# A nanobody against a DUF3081 domain-containing protein

The target is a DUF3081 domain-containing protein from Hyphomicrobiales.

Target sequence: MTKPISRPRNILDILAFLESLRETNIHFSLRSSRDDSISVDFTLVGCRVEVDFFEDHIEFSYFKGDEGVERDWKIMEQLLNDHWSDD

Starting nanobody, numbered sequentially along the chain: QVQLVESGGGVVQAGGSLRLSCAASGSTSGIILMAWYRQAPGNVRRLVAAIIAKSGGSNYEDSVRGRFTISRDNAENTVSLQMNSLKPEDTAIYYCNVLQIDRALGEAYQSWGQGTQVTVSS

The two are predicted to dock like this:
Amino acid sequence: MTKPISRPRNILDILAFLESLRETNIHFSLRSSRDDSISVDFTLVGCRVEVDFFEDHIEFSYFKGDEGVERDWKIMEQLLNDHWSDD
Amino acid sequence: QVQLVESGGGVVQAGGSLRLSCAASGSTSGIILMAWYRQAPGNVRRLVAAIIAKSGGSNYEDSVRGRFTISRDNAENTVSLQMNSLKPEDTAIYYCNVLQIDRALGEAYQSWGQGTQVTVSS
């Protein structure tokens, strides 16, 4: 079982988050559409994910047929667990 | 496009201090984070400290908290790492890193310096 990815709090945690994705071989891209945030885009099994890092918080969205914005990180933990379990 | 040049590395006795400096030049607009990483022989490169360019908020790896201080000079686009109470396990190549936005392309990317060696003898 891989180490749990710690919940990022804000943009100070982005570098550790990227390293966790690299260690688990999850490819990502970085974008910016705003002056105060950076978006990390990646694909999990059956799901496209965007995590947005701000100075004081994070947000994420995912598409699995019904797009929405989430702040409940337990959902992210489940998506990551499903990805690691599904070869 | 950004050029990062580290300086200040060297050989020091355990318990001693060093100050690393990293000057950013070239395309320096859009810098969001500045950071120091280190890589000991046979190990992966690991984050040591990071600082938010605008606010100065910072964070540290647990093993250096209280001994190392990251700081930056807005006027010079320079990030520094003051390393006190150095231990042999701090021996590594230290790398400067910036995370920056290219607003014209809507992209963000990391840039790396060439590294500076720090050796702490017992």

Every structure and binding effect here, however believable, is computed rather than measured.

## Contacts across the three CDRs

Step 1. What does L33W/S58T/A108Y, one swap in each CDR, do to the starting binder?

Prediction: the variant binds more weakly. In the parent sequence, binder L33 rests on target I11 and L15, while A108 lies against target L30 and I38 and shares a backbone hydrogen bond with L30. Two large rings may crowd these spots, but the variant has no reliable pose to check.

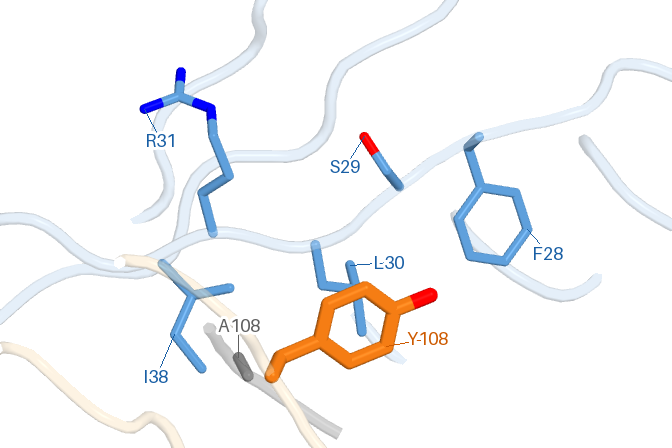
A108Y laid onto the earlier pose near target L30 and I38, with the old side chain gray, the new one orange and target residues blue. Only one of the repeated predictions is pictured each time, with dashes for its possible hydrogen bonds; only those that persist from model to model count as bonds in the text.

Step 2. How does I32Y/L33V/S58D fare?

Prediction: binding is about unchanged, although the pose differs. Binder position 32 leaves target I11, keeps I38 and spreads onto the strand at L30, R31 and S32. The shorter V33 keeps target I11 but loses L15, and D58 only grazes target E55. Gains and losses may cancel, and the parent sequence stays.

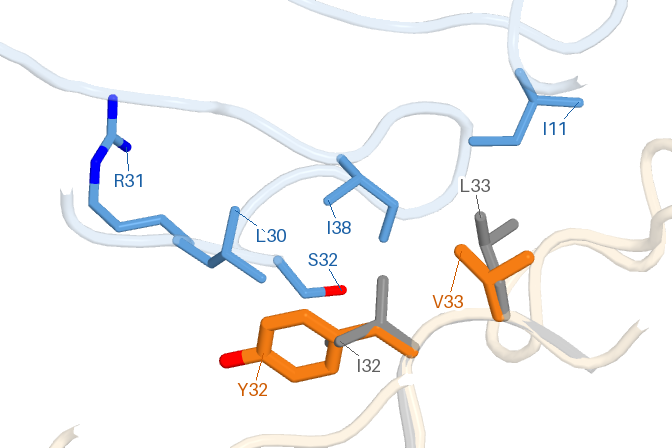
I32Y/L33V near target I11, L30 and I38, with the old binder laid onto the new pose.

Step 3. What follows from I52W/S58M/Q110N?

Prediction: the variant comes out behind. Binder I52 in CDR2 normally touches target I11, L12 and E55, and Q110 in CDR3 hydrogen-bonds to target R22. Tryptophan could be too bulky or asparagine too short, but no convincing complex emerges to tell us.

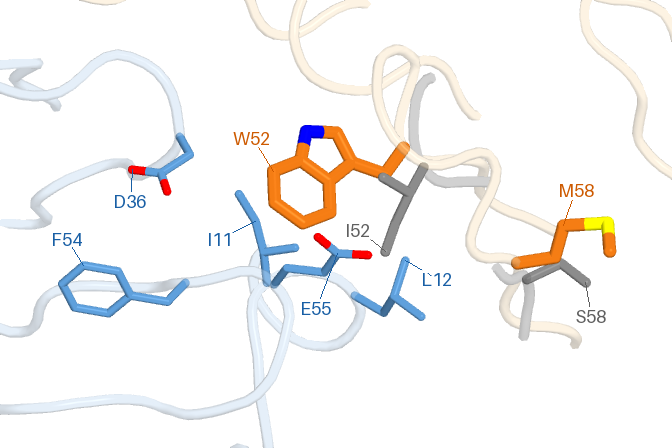
I52W/S58M beside target I11, L12 and E55.

Step 4. And L33T/G57R/N97S?

Prediction: this set is computed to be unfavorable, and its placement is uncertain. Threonine brings a hydroxyl to where binder L33 meets the oily target I11 and L15. Arginine adds bulk and charge where G57 skims target L12, and N97 has only a faint contact with target L15 to lose. The cost cannot be assigned to one swap.

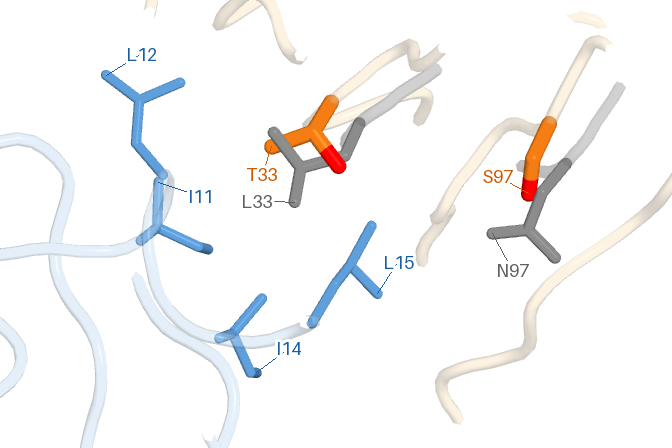
L33T/N97S beside target I11, I14 and L15.

Step 5. How does N59I/I101Y compare with the parent sequence?

Prediction: it is inferior by the score and finds no dependable pose. Binder N59 in CDR2 sits on target L12, which would seem to suit isoleucine. Binder I101 in CDR3 lies against target S32 and I38, where a tyrosine ring may lack room, though the pair is not tested separately.

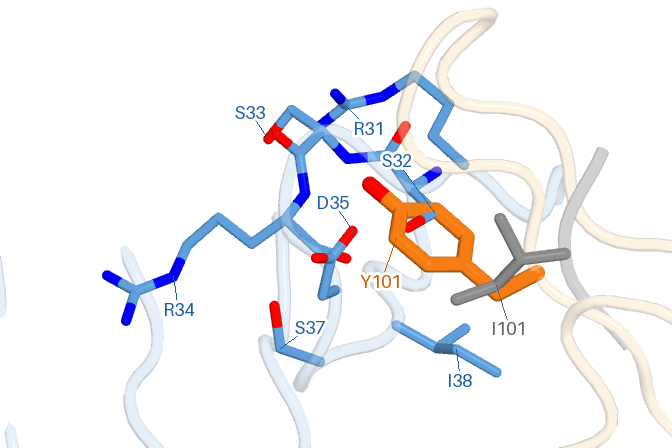
I101Y laid onto the earlier pose near target S32, D35 and I38.

Step 6. What happens with L33D/N59K/E107D?

Prediction: binding is greatly reduced, with no settled arrangement. Charges replace binder L33, against target I11 and L15, and N59, against target L12. Burying a charge strips away its water, and these hydrocarbon side chains offer nothing in return. That seems a likelier cause than shortening binder E107, which only brushes the target strand.

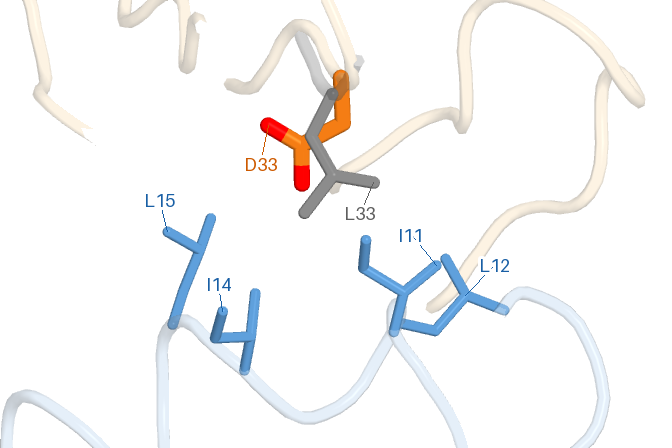
L33D laid onto the earlier pose near target I11 and L15.

## CDR3 and the rim of the interface

Step 7. What is the effect of L99G alone, in CDR3?

Prediction: the variant binds more weakly and cannot be placed with confidence. Binder L99 spans target I14 on the helix and I38 on a strand. Glycine removes that nonpolar bridge and loosens the backbone, so this single swap suggests that the leucine matters.

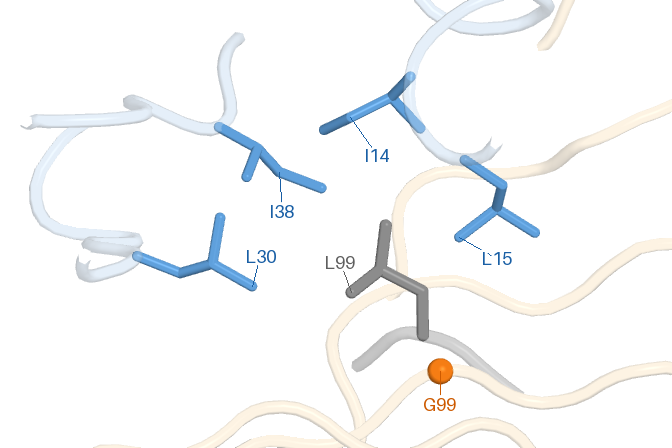
L99G beside target I14 and I38.

Step 8. Where does L33K/G106E/Q110W land?

Prediction: it comes out far behind, without a trustworthy pose. Lysine puts a charge where binder L33 faces target I11 and L15. Glutamate may restrict the backbone at G106, which hydrogen-bonds to the backbone of target S32, and tryptophan replaces the amide that Q110 offers target R22. Any of these could contribute.

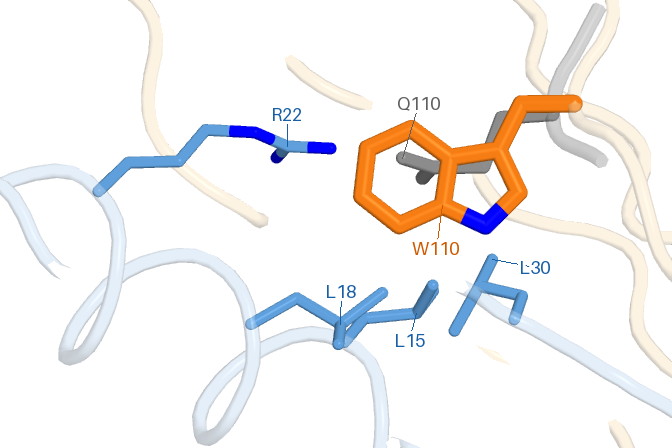
Q110W laid onto the earlier pose near target L18 and R22.

Step 9. What about G57V/L99I?

Prediction: binding is reduced, and the docking is again unresolved. Isoleucine is as oily as binder L99 but branches nearer the backbone, so it may fit target I14 and I38 differently. Valine also adds a branch where binder G57 passes target L12. Either shape could be the problem.

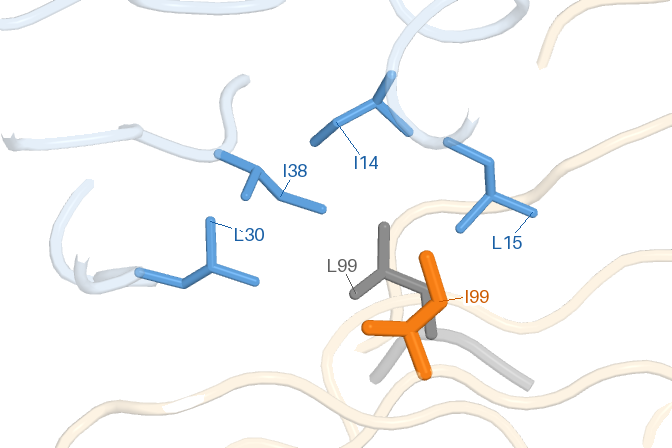
L99I beside target I14, L15 and I38.

Step 10. Does S58Y, in CDR2, make a difference?

Prediction: binding is essentially unchanged, so the swap is not kept. Serine and tyrosine both just skim target L12. The extra ring finds no substantial contact, which suggests that binder position 58 lies on the rim.

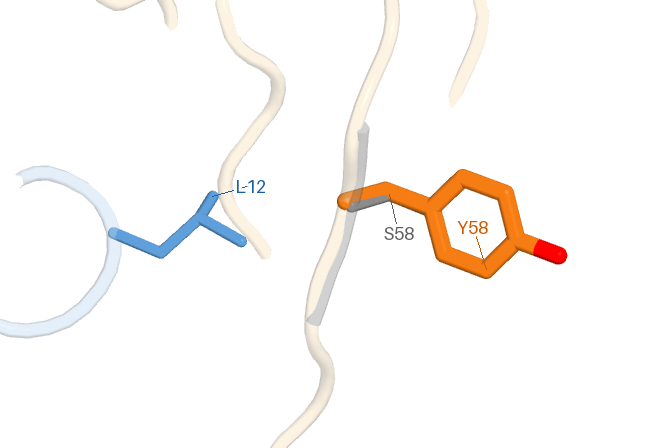
S58Y beside target L12.

Step 11. What does S29F do in CDR1?

Prediction: the variant comes out level with the parent sequence, which stays. Neither side chain at binder position 29 keeps in contact with the target, so the added hydrophobic surface has no partner there.

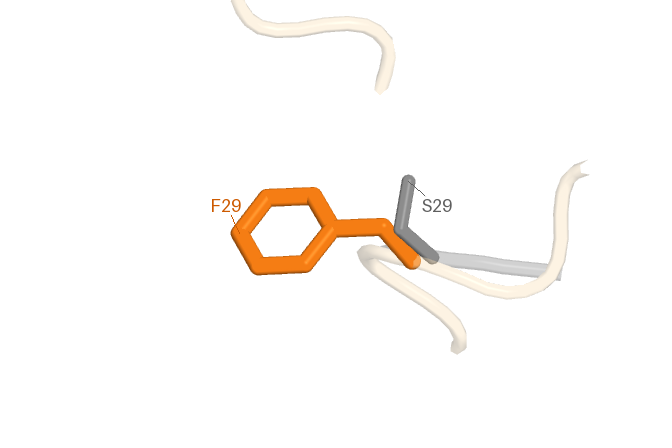
S29F, with no target residue close enough to be drawn.

Step 12. How does G57A/I101A turn out?

Prediction: it binds far more tightly and becomes the parent sequence. Binder A57 still only grazes target L12, and A101 now makes just light contact with target S32 and I38. Nearby, binder D102 gains a hydrogen bond involving backbone with target S32, and R103 settles against that serine. Framework L47 also gains target A16.

Some packing disappears: binder L33 loses target I11, Y37 loses L15, and L99 loses I38. A smaller residue at 101 may let CDR3 seat better on the target loop, but the two alanines share the credit.

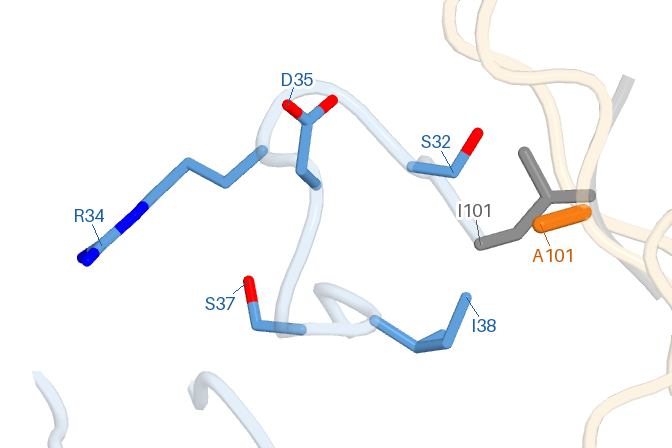
I101A beside target S32, D35 and I38.

## The target's helix and loops

Step 13. On this parent sequence, what does L33F do?

Prediction: the swap is computed to be strongly unfavorable. Binder L33 now touches target L12 and L15, whereas phenylalanine touches I14 and L15 in a shifted pose. Binder L99 picks up target L15, but I32 loses target I11, and L47 loses both L15 and A16. The ring appears to find its place at its neighbors' expense.

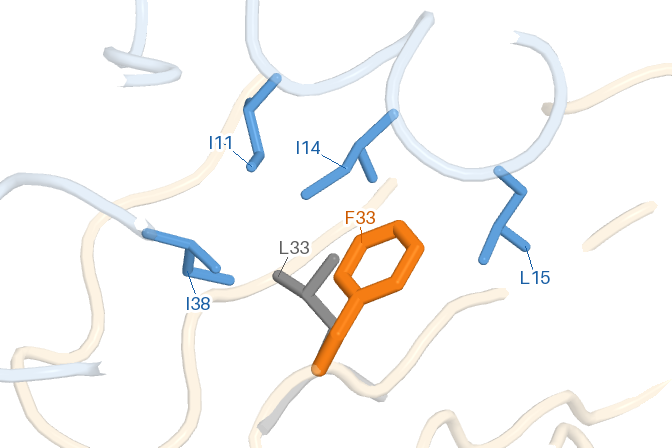
L33F near target I11, I14 and L15, with the old binder laid onto the new pose.

Step 14. What comes of R103D/E107Q/A108H, all in CDR3?

Prediction: the variant is inferior by the score and adopts another pose. Binder R103 lies along target S32, R34 and D35 and hydrogen-bonds to the backbone of R34, D35 and S37. Aspartate, short and negative, touches only target R31.

Binder position 107 also loses its hydrogen bond to target S32. H108 bonds to target R22 and lies against F28 and L30, giving up I38. These new contacts apparently do not repay the lost hold on the loop.

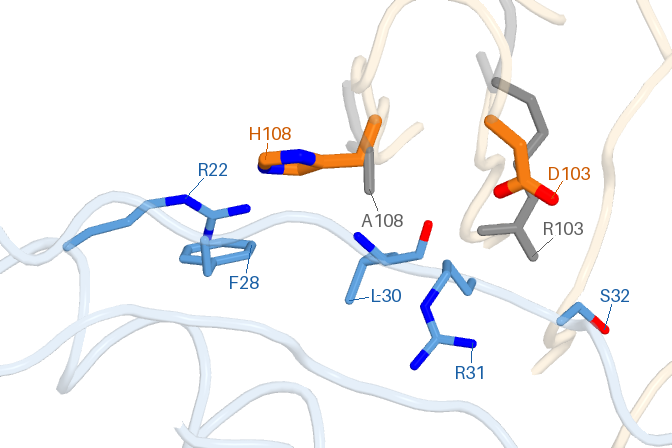
R103D/A108H near target R22, L30 and R31, with the old binder laid onto the new pose.

Step 15. What should we expect of I52Y, in CDR2?

Prediction: binding is improved, and the swap is carried forward. Binder I52 touches target I11 and L12, while tyrosine touches I11 and E55. Binder K54 gains a salt bridge with target E55, and N59 a hydrogen bond to target D13. The benefit belongs to this one swap, though it may act through those neighbors.

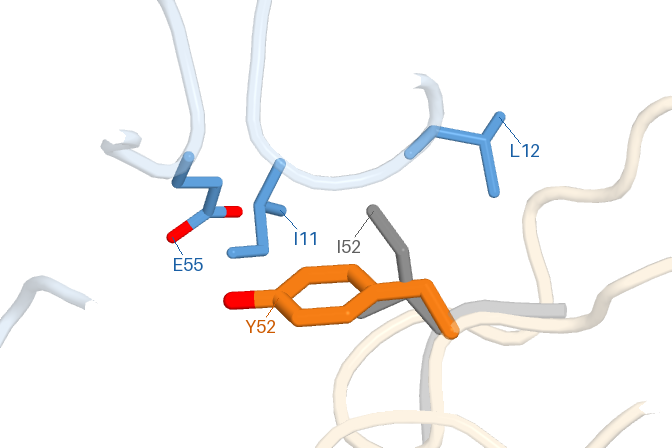
I52Y beside target I11, L12 and E55.

Step 16. How does L33R/N59D fare?

Prediction: it binds much more weakly and yields no credible pose. Arginine brings a charge to where binder L33 meets target L12 and L15. Aspartate replaces binder N59, which rests on target L12 and hydrogen-bonds to D13, so it could set acid against acid. Both are plausible costs.

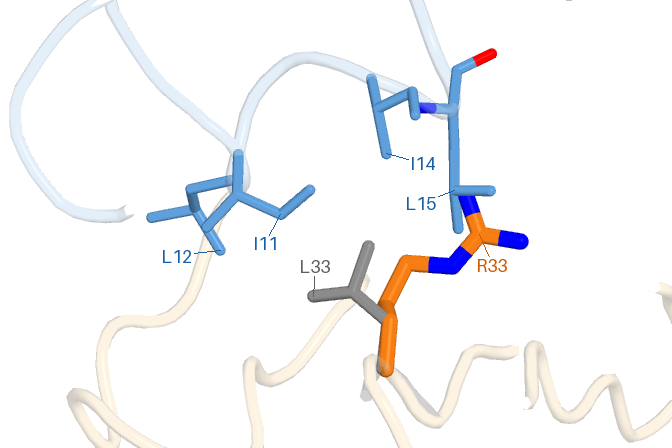
L33R laid onto the earlier pose near target L12 and L15.

Step 17. And E107Q/Q110K, in CDR3?

Prediction: this pair comes out behind. Binder Q107 makes a hydrogen bond involving backbone with target S32, which E107 only brushes in this parent sequence. However, K110 gives up the bond from Q110 to target R22 and leans on L15 instead. Lysine cannot accept a hydrogen bond from arginine and shares its charge, which may explain the net loss.

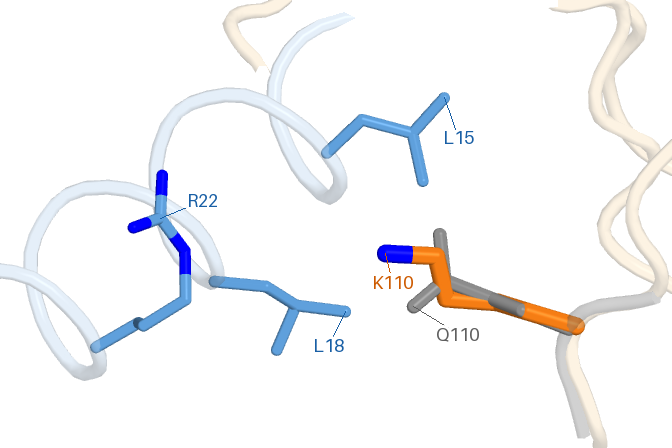
Q110K beside target L15, L18 and R22.

Step 18. What is the result of Y52D/N59M/Y109F?

Prediction: the variant is superior by the score and becomes the parent sequence. Binder M59 stays on target L12 without the bond to D13, F109 grazes target L30 just as tyrosine does, and R103 gains a hydrogen bond to target S32. Yet binder D52 gives up the ring's packing and sits near the like-charged target E55, and K54 loses its salt bridge.

The contacts do not readily explain the gain. Flexible, nonpolar methionine may suit target L12, but no swap here is isolated.

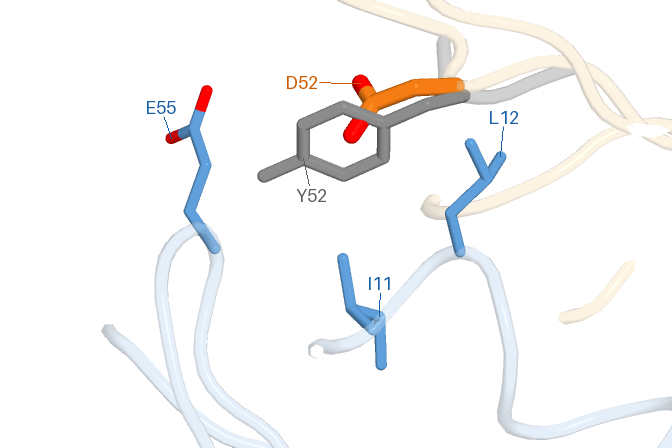
Y52D beside target I11, L12 and E55.

Step 19. What does L33F/S55T/F109L do?

Prediction: binding is sharply reduced. Binder F33 touches target I11, L12, I14 and L15, where leucine touches only L15, and Q110 gains target L18. But binder I32 loses target I11 and L47 loses A16, as in step 13. Binder T55 drops a faint contact with target E55, L109 still grazes target L30, and D52 moves away from E55. The ring is the likeliest cause, and its wider contact does not amount to a better predicted fit.

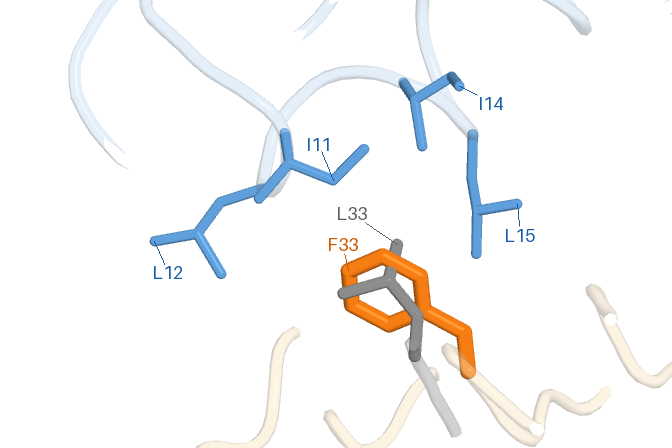
L33F beside target I11, L12, I14 and L15.

## The assembled interface

The best design comes from step 18 and carries I52D/G57A/N59M/I101A/Y109F relative to the start. It is predicted to bind far more tightly than the starting nanobody, with moderate confidence in the modelled interface.

Final sequence: QVQLVESGGGVVQAGGSLRLSCAASGSTSGIILMAWYRQAPGNVRRLVAAIDAKSGASMYEDSVRGRFTISRDNAENTVSLQMNSLKPEDTAIYYCNVLQADRALGEAFQSWGQGTQVTVSS

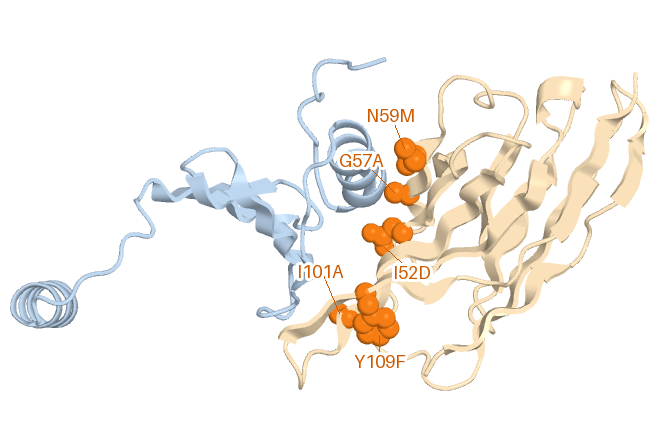
The whole final complex, with the target pale blue, the binder pale orange and side chains that differ from the start as orange spheres.

## What this target wants

Along the target helix, the predictions favor nonpolar side chains of moderate size: binder I32 on target I11 and I38, L33 on L15, L47 on L15 and A16, M59 on L12, and L99 on I14. Single swaps argue against phenylalanine at binder position 33 and glycine at 99. Every variant with a charge at 33 falls far behind, though always alongside other swaps.

Beside the target strand and loop, the predictions favor small residues and hydrogen bonds. Binder G106 pairs with the backbone of target S32, A108 lies against L30, R31 and I38, and R103 bonds to S32 and the backbone of R34 and D35. The largest predicted gain comes with alanines at binder positions 57 and 101 together, while variants with larger replacements there fall behind.

Binder Q110 supplies a neutral partner for target R22, and every variant replacing it is predicted to bind more weakly. The framework adds a salt bridge from R46 to target E23 and a hydrogen bond involving backbone between L47 and target E19, neither tested by a swap. Rings at binder positions 29 and 58 bring no predicted benefit. Position 52 remains open: tyrosine helps on its own, while aspartate succeeds in the predictions only as part of a group.